Researcher: The target is an HD domain-containing protein from Weissella confusa.

Target sequence: MEQVTTHFFVRSYSEVINNENGLSPKSVKAQYISFQPPRIGVDTDEVIVRSDVFNKVDHDQVIASQSADELFTQLLVTPLADEIELDYQSHDNPHHLESIKEHIDMTIKAAPTDELRQVAMFHDLGKGITKSIDETTGIAHMIGHPSVGAMIALAFYGEPNNITETVLWHMEAHKGISAKVIKREKLDRSVMKLLQRFAVIDTESRVDGTA

Starting minibinder: MPYKIIAEDDEVIPKFKRQNAREFREFLEEKMREFLEDIGEPGEPDEVEILFEKVDDDGNFKATITLRKGDFVRKIILDYKEGERFEDIKKKVQ

Modeller: Every structure and binding outcome here comes from prediction, and none from measurement.

Researcher: Take D9N, R18M and R22H. The binder's loop residue Asp9 has no steady contact, while Arg18 and Arg22, in its first helix, rest against target Asp82. Is this mutant predicted to attach better than the starting design?

Modeller: No, less well, so the starting design remains the parent. Asn9 finds no partner, Met18 only grazes target Glu85, and His22 only grazes Asp82. Removing both arginines beside an acidic patch may cost electrostatic attraction.

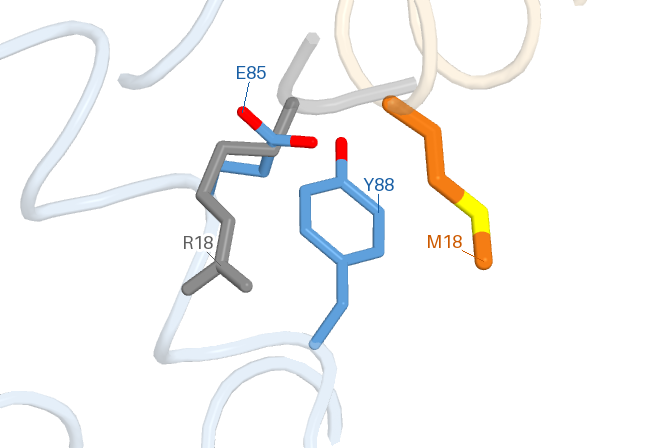
R18M near target Glu85 and Tyr88, with the old side chain gray, the new one orange and target residues blue. Throughout, dashed lines are the polar contacts of just the one model drawn; some don't hold up in repeat predictions, and the text doesn't count them.

Researcher: Consider Q19V, A21Y and I50Y. In the binder's first helix, Gln19 has no steady contact and Ala21 brushes target Leu76 and Ala81. Ile50, on its second strand, brushes target Val77. Would the mutant be expected to bind less well than the parent?

Modeller: Yes, far less well, with no reliable pose. Two bulky tyrosines may crowd the target's hydrophobic surface, though the replacements cannot be judged separately.

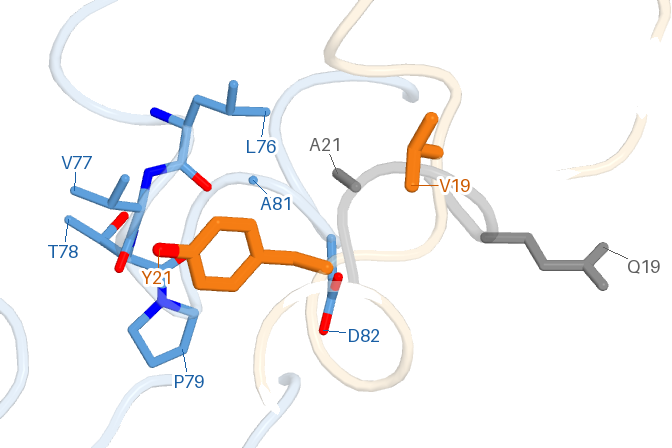
A21Y and Q19V, overlaid on the parent's pose near target Leu76 and Ala81.

Researcher: K17W and R25D both change the first helix. Lys17 has no steady contact. Arg25 lies against target Val77 and Thr78, hydrogen-bonds to the Thr78 backbone and forms a salt bridge with Asp82. Is the pair predicted to strengthen or weaken binding?

Modeller: To weaken it greatly, and the binder cannot be placed with confidence. Aspartate is short and negative, so it probably cannot replace arginine's bonds and may repel Asp82. The tryptophan could also contribute.

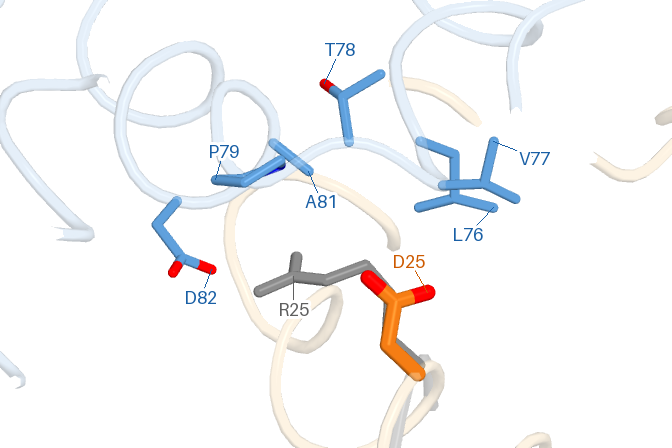
R25D, overlaid on the parent's pose near target Val77, Thr78 and Asp82.

Researcher: With R18F, A21M and F52W, the binder changes Arg18 beside target Asp82, Ala21 near Leu76 and Ala81, and the strand residue Phe52, which rests on Leu76. How does this fare against the parent?

Modeller: Far worse in the prediction, without a dependable pose. Enlarging both Ala21 and Phe52 may overfill the space around target Leu76.

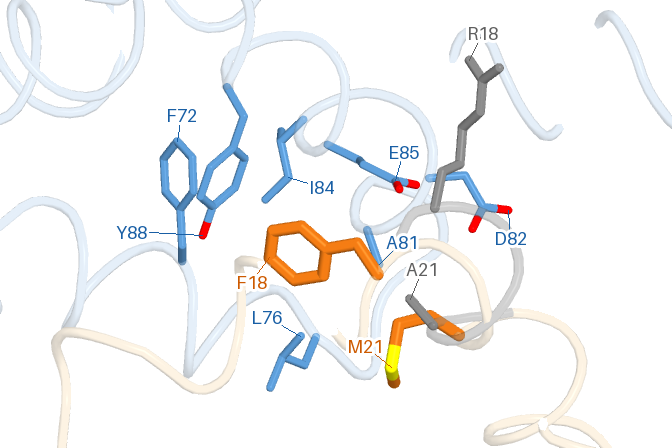
R18F and A21M, with target residues including Phe72, Leu76, Ala81 and Asp82.

Researcher: The binder's Asp10 sits in a loop near the like charges of target Asp69 and Glu70, Phe16 rests on Leu76, and Arg25 bonds to Thr78 and Asp82. What do D10K, F16Y and R25F do to predicted affinity?

Modeller: They lower it sharply, leaving the pose uncertain. Lysine ought to suit the acidic patch, but phenylalanine can make neither of Arg25's polar bonds, which may outweigh any benefit.

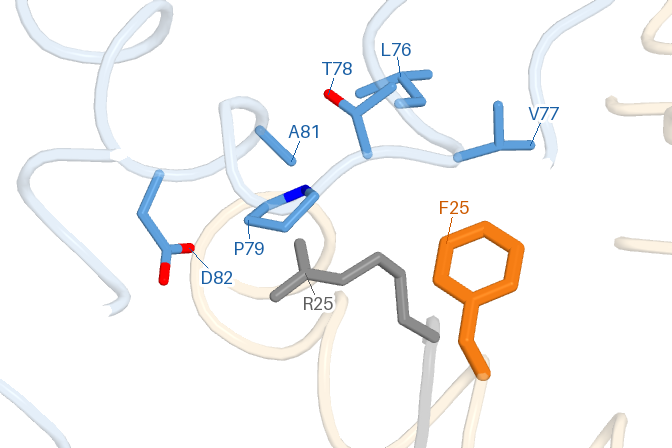
R25F beside target Val77, Thr78 and Asp82.

Researcher: The binder's Pro14, early in the first helix, lies against target Asp69 and Tyr88, and Arg18 and Arg25 both meet Asp82. After P14V, R18K and R25Q, is it predicted to attach better?

Modeller: No, far less well, and no convincing pose emerges. Lysine keeps the charge at 18, but neutral glutamine cannot form Arg25's salt bridge. Losing proline's rigidity may matter too.

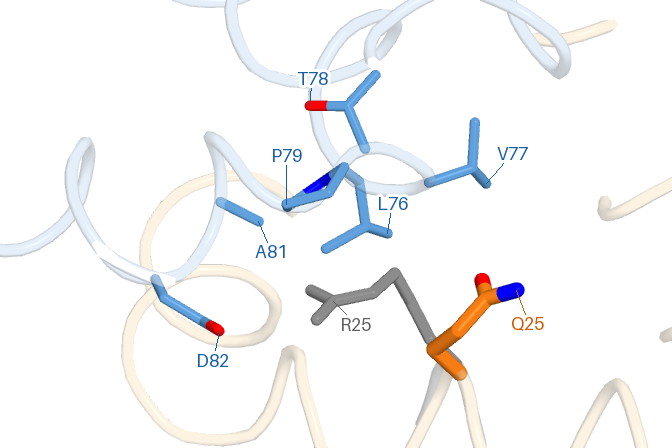
R25Q, overlaid on the parent's pose near target Thr78 and Asp82.

Researcher: K17G and R22H replace the binder's Lys17, which has no steady partner, and Arg22, which touches target Asp82. Would you expect this mutant to bind less well?

Modeller: Yes, it is predicted to be weaker. The pose is uncertain, so contacts cannot explain why, though the pair removes positive charge from a helix facing acidic residues.

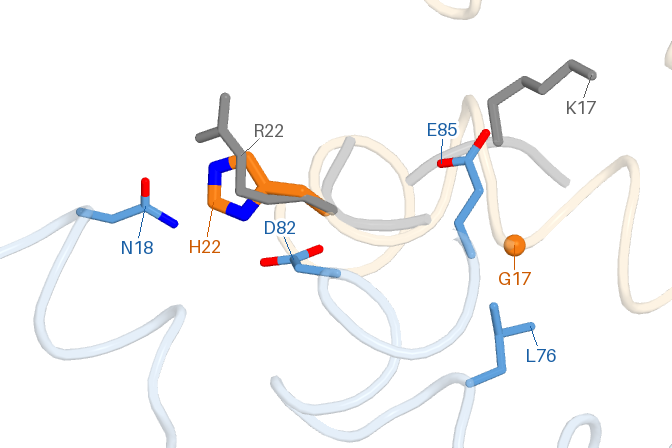
K17G and R22H, overlaid on the parent's pose near target Leu76, Asp82 and Glu85.

Researcher: Now D9N, D10N and M32E. The binder's Asp9 and, in the first helix, Met32 have no steady contacts, while Asp10 touches target Asp69 and lies near Glu70. Is binding predicted to strengthen or weaken?

Modeller: To strengthen, and this mutant becomes the parent. Asn9 has no steady partner, Asn10 skims Asp69 and Glu70, and Glu32 skims target Lys56. Asparagine keeps aspartate's shape without its charge, so reduced repulsion is plausible, although Glu32 may also help.

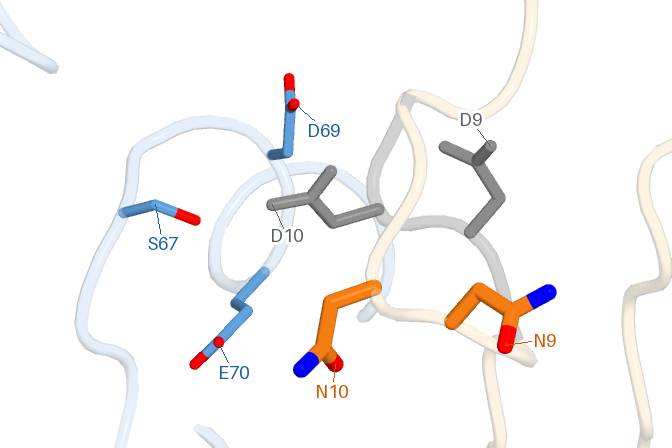
D10N and D9N near target Ser67, Asp69 and Glu70.

Researcher: In this parent, Pro2 in the opening loop touches target Asp58, Phe16 touches Leu76, and Arg22 touches the target's Asn18. How does the mutant with P2A, F16L and R22K compare?

Modeller: It is predicted to fare worse. Ala2 and Leu16 keep the same partners, and Lys22 just reaches Asp82. The binder's unchanged Arg18 loses its hydrogen bond to the Asp82 backbone and its salt bridge with Glu85, so the cost may be indirect.

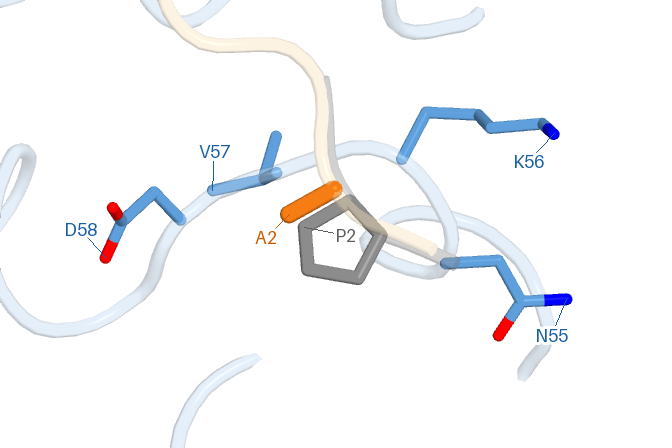
P2A beside target Asn55, Lys56, Val57 and Asp58.

Researcher: The parent's Arg18 makes those bonds to target Asp82 and Glu85, while Lys17 has no steady contact. What do K17G and R18M do to predicted affinity?

Modeller: They raise it greatly, giving a new parent. Met18 nestles against target Phe72, Leu76, Ala81, Glu85 and Tyr88, Gly17 brushes Leu76, and binder Arg22 gains a salt bridge with Asp82. Flexible methionine seems to fill a largely hydrophobic pocket, perhaps helped by the room glycine leaves. Each replacement appeared earlier in a weaker mutant alongside R22H, so context evidently matters.

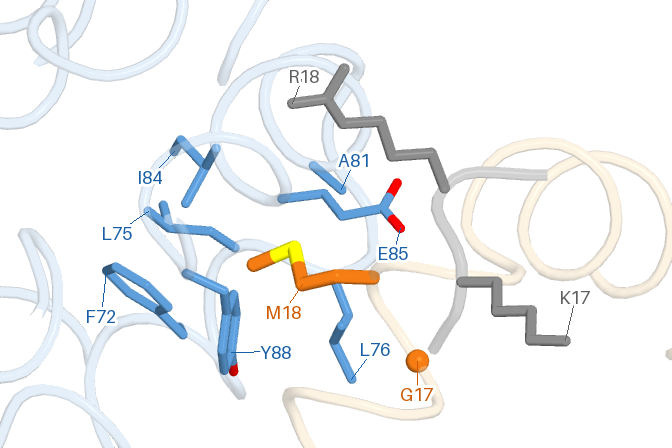
R18M and K17G, with target residues including Phe72, Leu76, Ala81, Glu85 and Tyr88.

Researcher: The binder's Pro14 now rests on target Asp69 and Phe72, and Ala21 on target Ala81. Is it predicted to attach better after P14L and A21L?

Modeller: No, far less well, with no trustworthy pose. Both sites may be too tight for leucine. Every larger residue tried at 21 has been in a much weaker mutant, though always with other replacements.

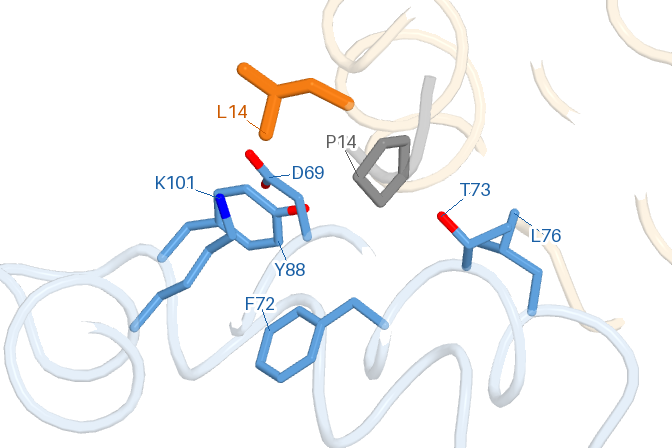
P14L with target residues including Asp69, Phe72 and Tyr88.

Researcher: M1E, P2L and N9S alter the binder's loops. Met1 brushes target Asn55 and Lys56, Pro2 lies against Val57 and Asp58, and Asn9 hydrogen-bonds to Ser67 and touches Glu70. Would the modelled binding be weaker?

Modeller: Yes, much weaker, even though Glu1 forms a salt bridge with Lys56. Leu2 shifts onto Lys56, and Ser9 still touches Glu70 but loses the hydrogen bond. Proline may have held the terminus in shape, though these contacts hardly explain so large a drop.

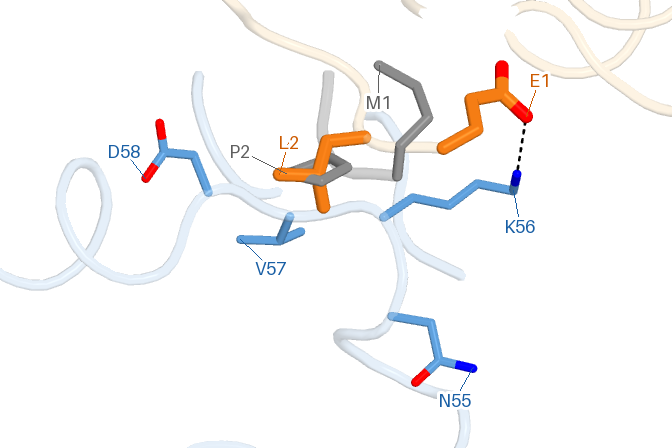
P2L and M1E beside target Asn55, Lys56, Val57 and Asp58.

Researcher: In the first helix, Lys15 lies against target Tyr88, and Arg25 still bonds to Thr78 and Asp82. Are K15M and R25E predicted to strengthen or weaken binding?

Modeller: To weaken it greatly, with no settled pose. Glutamate would bring a negative charge to Asp82. As with aspartate, phenylalanine and glutamine, losing arginine's bonds is a likely cause, although K15M may add to it.

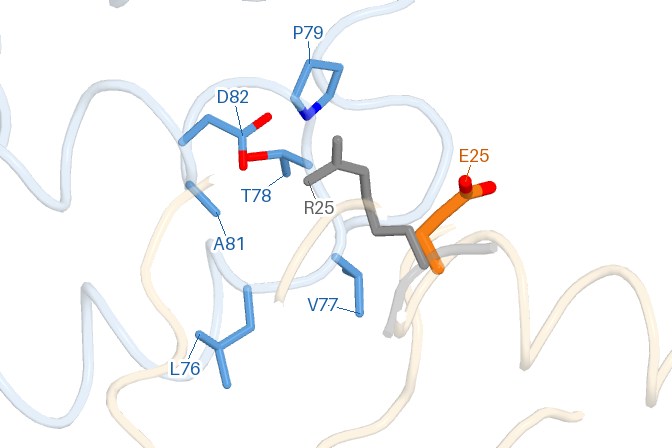
R25E, overlaid on the parent's pose near target Val77, Thr78 and Asp82.

Researcher: V12A and R22H replace the binder's Val12, a helix residue without steady contact, and Arg22, salt-bridged to target Asp82. How does this mutant fare?

Modeller: Better, by prediction, and it becomes the parent. Ala12 has no steady contact, and His22 meets Asp82 through a backbone hydrogen bond. Binder Pro2 leaves target Asp58, and binder Glu11 approaches the like-charged Asp69. These contacts do not clearly explain the gain. Alanine may stabilize the helix, and histidine may be better tolerated in this parent than in the starting design.

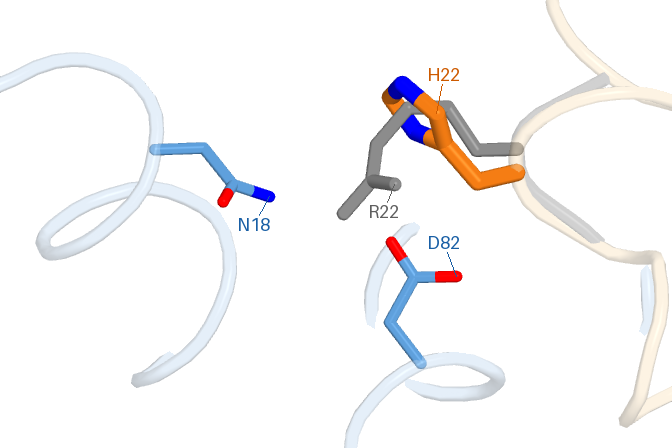
R22H near the target's Asn18 and Asp82.

Researcher: Here the binder's Asn9 only grazes target Asp69, and Ile50 only grazes Val77. What do N9Q and I50L do to predicted affinity?

Modeller: They lower it. Gln9 hydrogen-bonds to target Glu70, and Leu50 still grazes Val77. Binder Met18, Ala21 and Phe24 gain contact with target Tyr88, Ala81 and Leu76 respectively, but Met18 loses Leu76 and Phe52 loses Thr73. The rearranged packing may cost more than the new bond supplies.

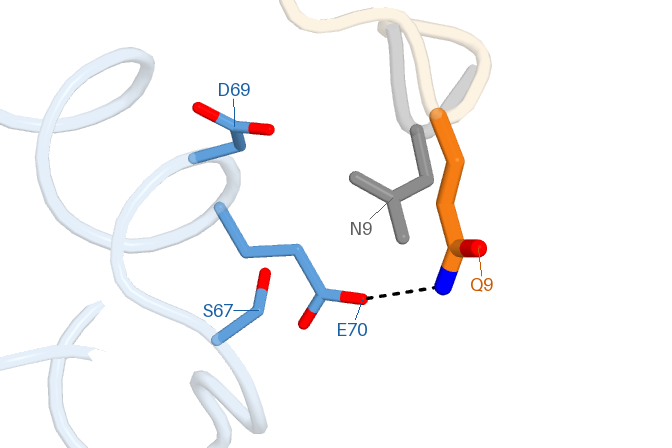
N9Q near target Ser67, Asp69 and Glu70.

Researcher: Which design is best overall?

Modeller: The one carrying D9N, D10N, V12A, K17G, R18M, R22H and M32E. It has a confidently modelled interface and is predicted to bind far better than the start.

Final sequence: MPYKIIAENNEAIPKFGMQNAHEFREFLEEKEREFLEDIGEPGEPDEVEILFEKVDDDGNFKATITLRKGDFVRKIILDYKEGERFEDIKKKVQ

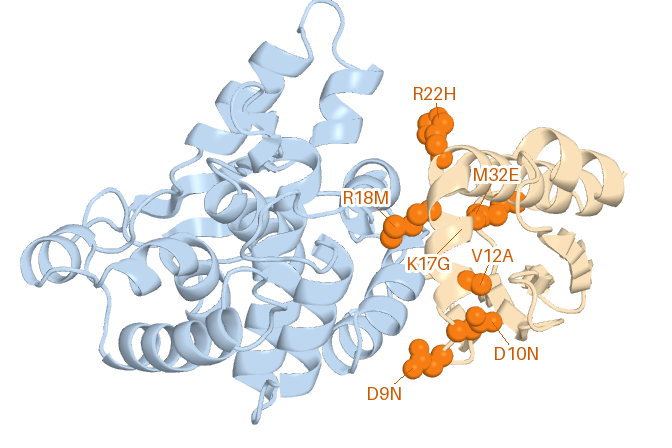
The final complex, with the target pale blue, the binder pale orange and side chains that differ from the start as orange spheres.

Researcher: What does this target want from a binder?

Modeller: The predictions favor hydrophobic packing flanked by polar bonds. Binder position 18 suits a flexible nonpolar side chain, here methionine next to Gly17, against target Phe72, Leu76, Ala81 and Ile84. Position 25 favors arginine, which reaches both the Thr78 backbone and Asp82.

Around these, the binder's Tyr3 pairs its backbone with target Lys56, Tyr3 and Ile5 cover Val77, and Phe52 covers Thr73 and Leu76. Pro14 fits against Phe72, Lys15 meets Tyr88, and His22 meets Asp82. Neutral asparagines at 9 and 10 appear to suit the area near target Asp69 and Glu70.

The predictions argue against replacing Arg25, enlarging Ala21 or losing the prolines at 2 and 14. Since replacements always came in groups, these preferences are inferences about individual positions.